The target is a bacterial acetyltransferase of the GNAT family. Its binding site spans several helices, nearby strands and a glycine-rich loop.

Target sequence: MQLHYQTLAYDALSRDQLYAILRLRAAVFVVEQNCPYQDLDDKDQASHHVLGLTEEGRLAAYTRLVPKGVSYPEYASIGRVITAPFARGKGVGRPLMTTSIAALFDLWGKQAIKISAQAHLQDFYGSVGFEGVGDIYDEDGIPHRAMVFY

Starting minibinder sequence: DDELPPDVEEFVRFIMSLLGSSRETIEDFLDFLRRLVREGRYNKILYLIAILFDFLDEEAREEFYDKFGFRDYDDFYDYLRAVFEELRRRRARR

Folding the sequences together gives this model.
């Protein structure tokens, strides 16, 4: 599946774009996983939003690019990694991540990127250039590991 | 005991090996999935497997389908849903 990517600052999102992003995040992180989760963490306003759109304009994939100093004092970050249910099984995951890294660099220049990765995906993130740092920890009931793209 | 179905375990091992995961990472994830089965959290298991699969490239996906006899992703995912629906029904009878 080939997607068209846009990267938009919070203030550049239309109301419909913001609603579509938040609807997708709620559907995936709360409803699909059947898990209480406060997804609105007040970081969206300072962030850029990567939208992966089908040719018809449907939101199929998403990440949030968080600037240095917001989630981590010394790192920019990529989070809220989503492939919509209708777009799954079509190899969207790797292009989403490589596009997000490139978009972050286009916005803020080459720099270290830190993520809190689900531990079972750490070797995938390694294949894209991230290196694990520190030990496994629990985050929202899922084992995680911090990883840095240098 | 509430166990992860053996075919699901086999799918996860194969998917993670195609992603280049170490044996330790695979075993840790399987232990985590077993805990989710014991807790009855089947929707989370389905989600985690779907995300794992979405990081496979086309060659790896075709290798998986060929090995296990699935036509495509929808065929695989429907099978997984059916497996966990049956577990849900068994749990409800206890």
């Amino acid at each position: 599946m080939q997607l068209h990517y846009q990267t938009l600052a919070y203030d550049a999102l239309s109301r419909d774009q913001l609603y579509a992003i938040l609807r997708l995040r709620a559907a995936v992180f709360v409803v699909e996983q059947n898990c209480p989760y406060q997804d609105l963490d007040d970081k969206d306003q300072a962030s850029h939003h990567v939208l992966g759109l089908t040719e018809e304009g449907r939101l199929a994939a998403y990440t949030r690019l968080v600037p240095k100093g917001v989630s981590y004092p010394e790192y920019a970050s990529i989070g809220r990694v989503i492939t919509a249910p209708f777009a799954r099984g079509k190899g969207v995951g790797r292009p989403l991540m490589t596009t997000s890294i490139a978009a972050l660099f286009d916005l803020w220049g080459k720099q270290a990127i830190k993520i809190s990765a689900q531990a079972h995906l750490q070797d995938f993130y390694g294949s894209v250039g991230f290196e694990g740092v520190g030990d496994i920890y629990d985050e929202d009931g899922i084992p995680h590991r911090a990883m840095v793209f240098y | 005991d509430d166990e992860l179905p053996p075919d699901v375990e086999e799918f996860v091992r194969f998917i993670m090996s195609l992603l280049g995961s170490s044996r330790e990472t695979i075993e840790d994830f399987l232990d985590f999935l077993r805990r989710l089965v014991r807790e009855g959290r089947y929707n989370k298991i389905l989600y985690l497997i779907a995300i794992l699969f979405d990081f496979l490239d086309e060659e790896a996906r075709e290798e998986f389908y060929d090995k296990f006899g699935f036509r495509d992703y929808d065929d695989f995912y429907d099978y997984l849903r059916a497996v966990f629906e049956e577990l849900r029904r068994r749990r409800a009878r206890r």

The binder's third helix runs from target E32 and Q33, past the loop at R88 to G91, to L121 and F124. Its first two helices meet target H120. All structures and binding effects here come from computation rather than measurement. Each trial mutates the parent, the best binder so far.

Trial 1. Binder F29, in helix 2, rests on target H120, and Y47, in helix 3, lies against target V28, E32 and Q33. Are F29->T and Y47->S likely to make the binder stickier?

Result: No, likely less sticky, so the parent stays. T29 still meets target H120, but S47 only grazes target E32 and Q33. Lost aromatic surface is a plausible cause, though either mutation could be responsible.

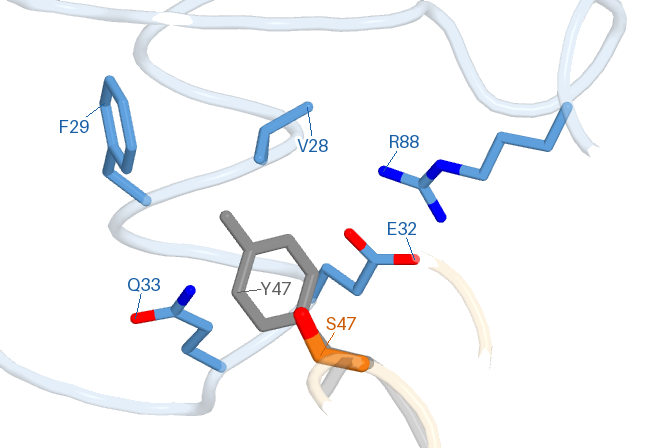
Y47->S beside target V28, E32 and Q33, with the old side chain gray, the new one orange and target residues blue. Dashes in these pictures mark polar contacts in a single prediction; some don't hold up in repeat predictions, and the text doesn't count them.

Trial 2. Binder F55, in helix 3, touches target G93, L121 and F124, while Y73, in helix 5, touches target R88 and G89. How does the F55->W, Y73->K variant fare against the parent?

Result: It is predicted to fare far worse and is dropped. Both positions keep their partners, and K73 adds target K90. Tryptophan may fit poorly, or lysine may be repelled by the positive loop.

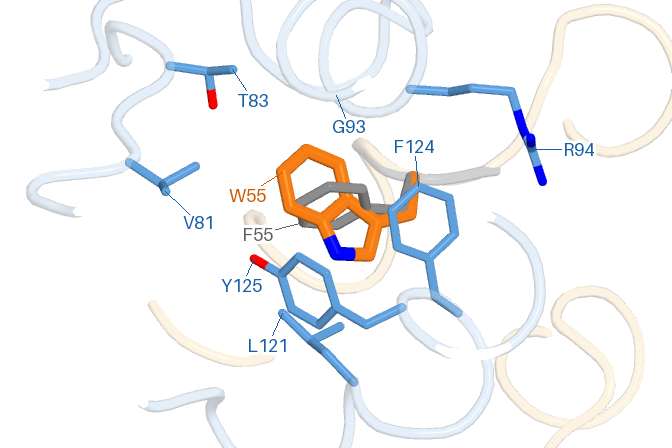
F55->W beside target G93, L121 and F124.

Trial 3. Binder I51, in helix 3, brushes target R88 and L121. Does I51->N affect binding?

Result: It seems to: predicted binding improves, and this becomes the parent. The polar N51 only skims target Q118 and L121, so the contacts do not explain the gain.

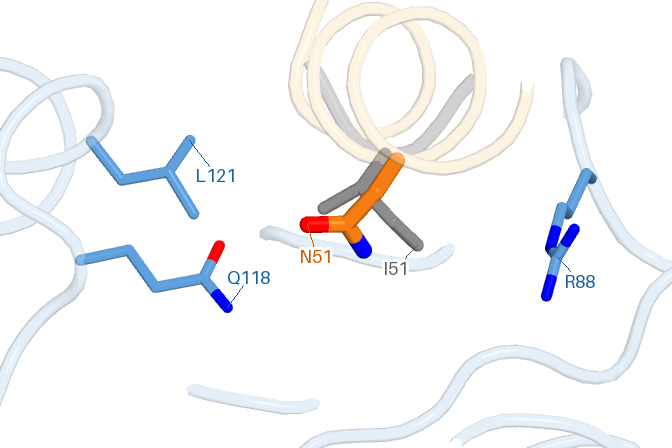
I51->N with target R88, Q118 and L121.

Trial 4. Binder F29 sits on target H120, and F55 on target G93, L121 and F124. Are F29->W and F55->N likely to make the binder stickier?

Result: No, likely much less sticky, and neither is kept. W29 stays on target H120, but N55 retains only target F124, and binder D54 loses its backbone hydrogen bond to target G93. A small amide probably covers this hydrophobic patch poorly, although W29 may share the blame.

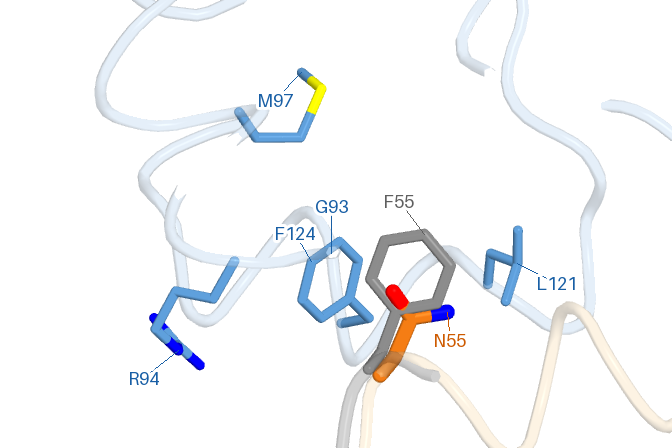
F55->N near target G93, L121 and F124.

Trial 5. Binder S21, in the loop after helix 1, leans on target D123. How does S21->T compare with the parent?

Result: It is expected to fare about equally, so S21 stays. T21 only brushes target H120 and D123, suggesting that close packing here matters little.

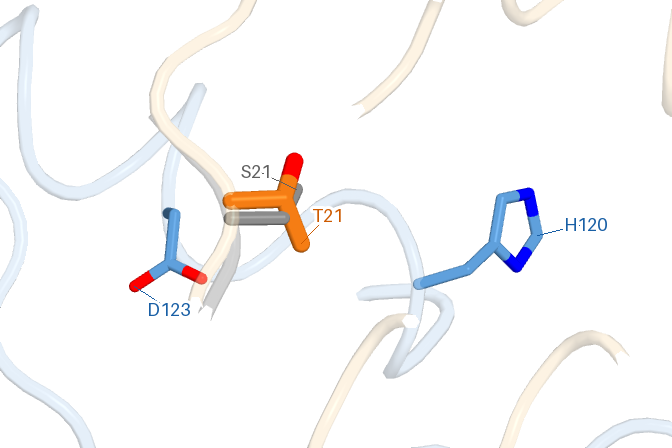
S21->T beside target H120 and D123.

Trial 6. Binder S21 touches target D123, and F53, in helix 3, covers target G89. Do S21->N and F53->R affect binding?

Result: They seem to: predicted binding weakens greatly, and both are discarded. The binder cannot be placed reliably, so its new contacts are unknown. Arginine near target R88 and K90 may be repelled, but its effect is not isolated.

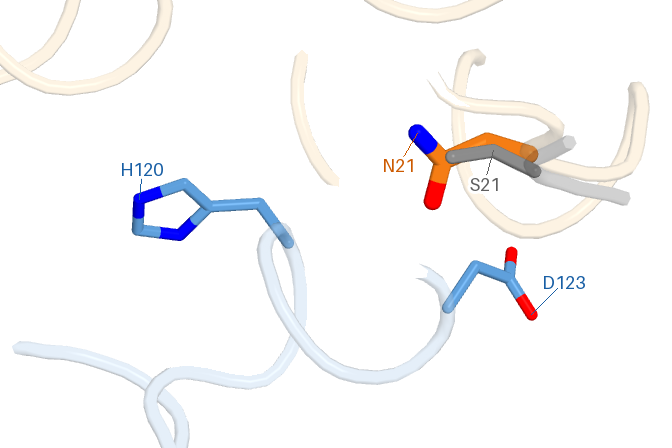
S21->N with target H120 and D123.

Trial 7. Binder R41, in the loop before helix 3, grazes target Q33, N34 and C35. Is R41->Q likely to make the binder stickier?

Result: No, likely unchanged, and the parent stands. Q41 hydrogen-bonds to target N34, and binder Y47 to target Q33. Such bonds may merely replace bonds to water.

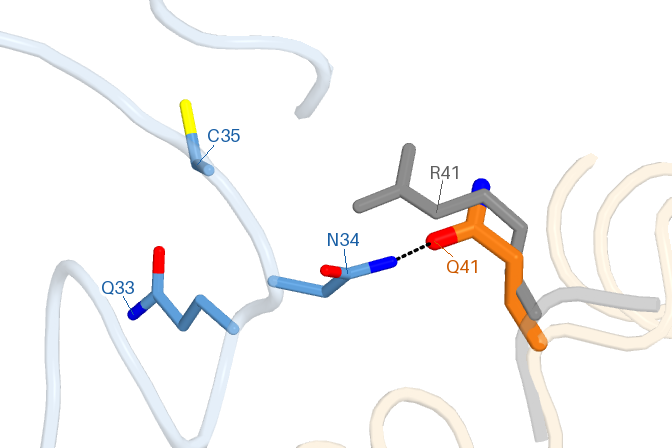
R41->Q near target Q33, N34 and C35.

Trial 8. Binder T25, in helix 2, lightly touches target A119, H120, Q122 and D123. How does T25->V fare against the parent?

Result: About equally in the prediction, so it is not kept. Valine settles against target H120 and Q122, but trading a hydroxyl for a methyl apparently adds little.

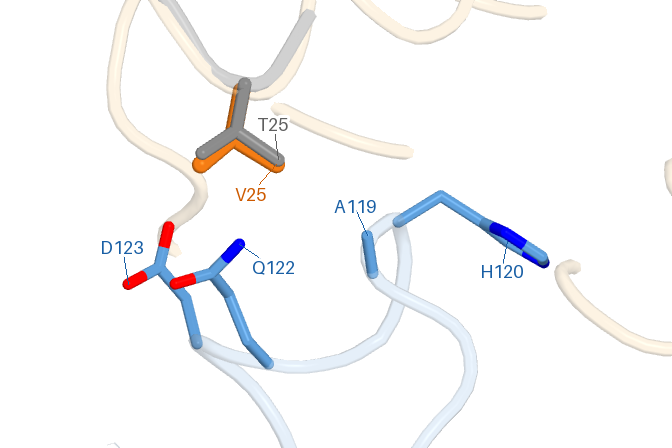
T25->V with target A119, H120, Q122 and D123.

Trial 9. Binder T25 skims that same patch, and A50, in helix 3, just reaches target R88. Do T25->H and A50->S affect binding?

Result: They seem to: predicted binding improves, and both join N51 in the parent. H25 lies against target Q122 and hydrogen-bonds to target D123, while S50 hydrogen-bonds to target R88. Binder S21 also gains a bond to target D123, and binder K44 one to the backbone of target D140. Turning glancing contacts into polar pairings probably helps, but neither mutation can be credited alone.

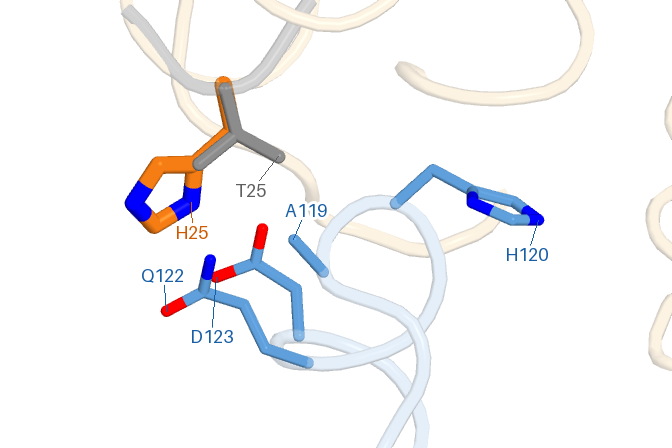
T25->H with target A119, H120, Q122 and D123.

Trial 10. Binder H25 now engages target Q122 and D123. Is H25->R likely to make the binder stickier?

Result: No, likely unchanged, so H25 remains. R25 forms a salt bridge with target D123 but also approaches the positive target R145. Attraction and repulsion may cancel.

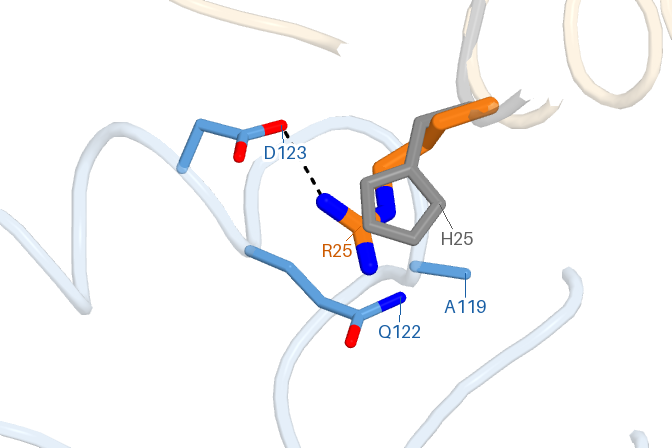
H25->R near target A119, Q122 and D123.

Trial 11. Binder H25 meets target Q122 and D123, while N43, in helix 3, rests on target N34. How does the H25->Y, N43->R variant fare?

Result: It is predicted to fare far worse than the parent and is dropped. Y25 hydrogen-bonds to target Q122 instead of D123, R43 bonds to target N34, and binder S21 stops packing against target D123. The bulky ring may disturb the pairing around D123, though R43 could also be costly.

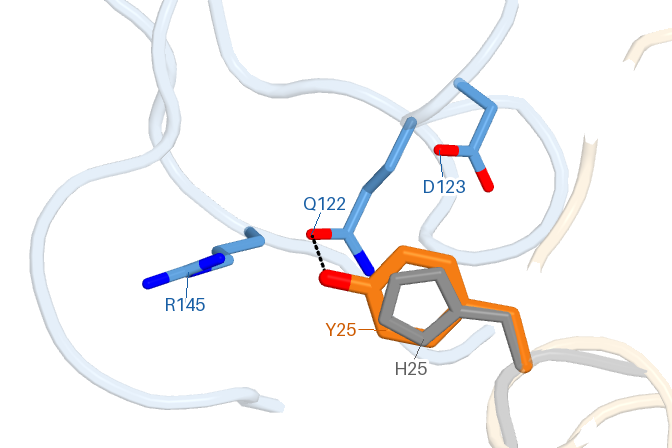
H25->Y beside target Q122, D123 and R145.

Trial 12. Binder Y42, in helix 3, has no lasting contact with the target. Does Y42->F affect binding?

Result: It doesn't appear to in the prediction, and the parent stays. F42 makes no lasting contact either, so the hydroxyl seems dispensable.

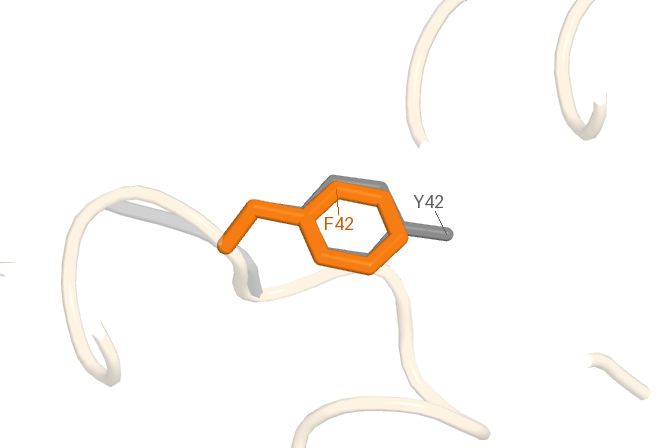
Y42->F, with no target residue close enough to show.

Trial 13. Binder D54, in helix 3, hydrogen-bonds to target T83 and the backbone of target G89, K90 and G93. Is D54->N likely to make the binder stickier?

Result: No, likely unchanged, so D54 stays. N54 loses the side-chain bonds to the target backbone, but keeps the bond to T83 and the backbone-to-backbone bond with G93. New packing against target R88 may compensate.

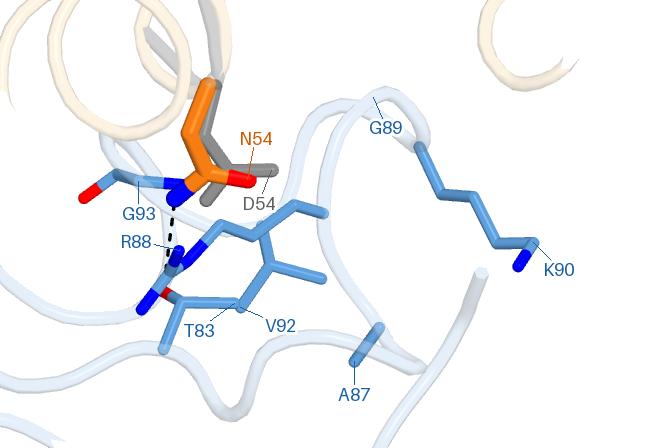
D54->N among target T83, R88, G89, K90 and G93.

Trial 14. Binder N43 lies against target N34. How does N43->Q compare with the parent?

Result: It is expected to fare about equally and is not adopted. Q43 leaves target N34 and only brushes target E32, suggesting that the original contact contributes little.

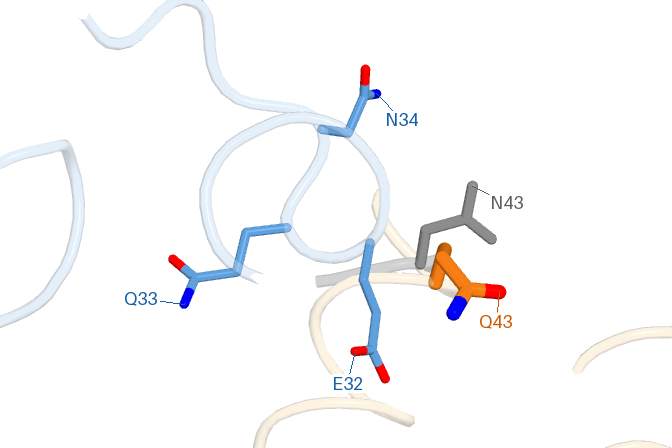
N43->Q near target E32, Q33 and N34.

Trial 15. Binder D7, in helix 1, has no regular target partner, while N43 touches target N34. Do D7->A and N43->D affect binding?

Result: They don't appear to in the prediction, and neither is kept. A7 remains out of contact, and D43 grazes target E32 and N34, perhaps too loosely for its charge to matter.

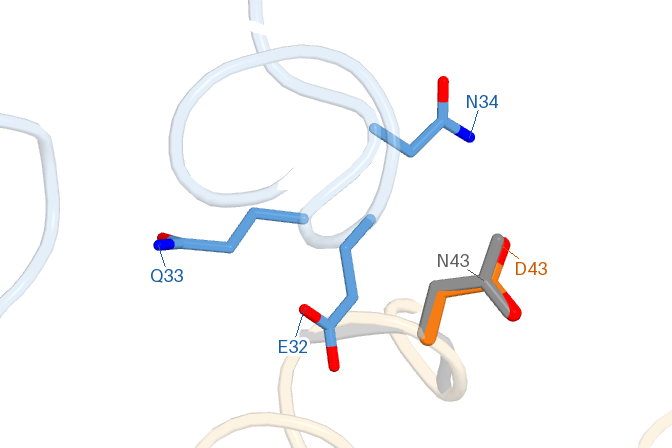
N43->D near target E32, Q33 and N34.

Trial 16. Binder Y47 spreads over target V28, E32, Q33 and R88, and S50 hydrogen-bonds to target R88. Are Y47->A and S50->K likely to make the binder stickier?

Result: No, likely less sticky, so the parent stands. A47 loses the ring's contacts. K50 forms a salt bridge with target E32 but sits near the positive target R88. Lost packing, repulsion or both may outweigh the bridge.

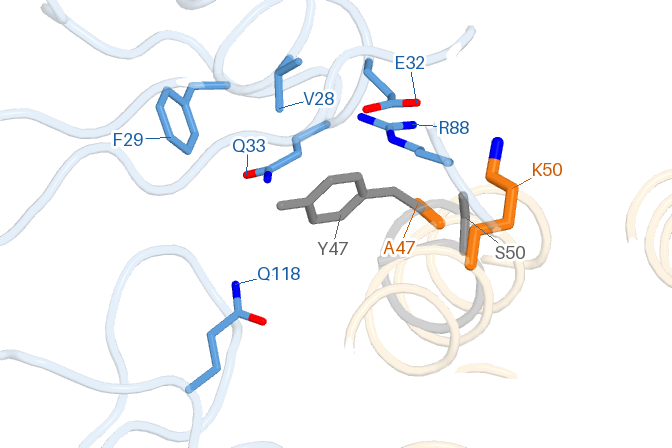
Y47->A and S50->K with target V28, E32, Q33 and R88.

Trial 17. Binder D1, at the N-terminus, makes no persistent target contact. How does D1->S fare against the parent?

Result: It is predicted to fare about equally, probably because S1 also stays off the interface, and D1 remains.

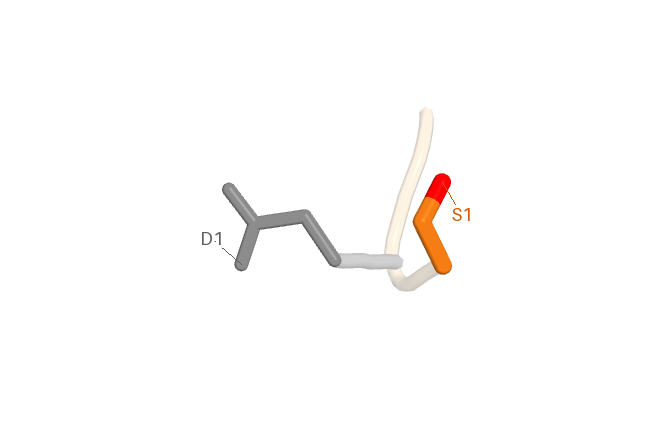
D1->S, with no target residue close enough to show.

The best design carries I51->N, T25->H and A50->S. It is predicted to bind far better than the start, with a confidently modelled interface.

Final sequence: DDELPPDVEEFVRFIMSLLGSSREHIEDFLDFLRRLVREGRYNKILYLISNLFDFLDEEAREEFYDKFGFRDYDDFYDYLRAVFEELRRRRARR

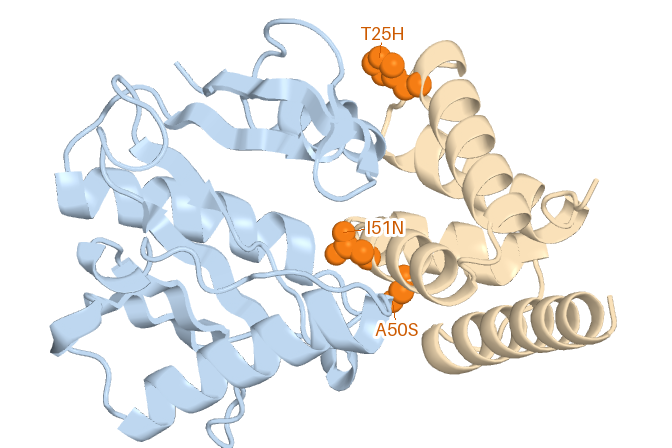
The final complex, with the target pale blue, the binder pale orange and the mutated side chains as orange spheres.

What does this target want from a binder? The predictions favor an interface carried by binder helix 3, with three aromatic side chains: Y47 against target V28, E32, Q33 and R88, F53 over target G89, and F55 on target G93, L121 and F124. Every variant replacing one of them loses ground, although each carries a second mutation. Between these rings, the predictions favor small polar residues: serine at 50 facing target R88, asparagine at 51, and aspartate or asparagine at 54 beside target T83.

On binder helix 2, they favor histidine or arginine at 25, donating a hydrogen bond to target D123, a benefit seen only together with S50. Binder M16 and F29 cover target H120, and binder F32 covers target G141 to P143, though their individual worth is untested. Binder positions 1, 7, 41, 42 and 43 tolerate modest changes without gain.

The predictions argue against shrinking the helix 3 rings or enlarging F55. They also suggest caution with tyrosine at 25 combined with arginine at 43, and with positive charges at binder positions 50, 53 or 73, near the target loop bearing R88 and K90.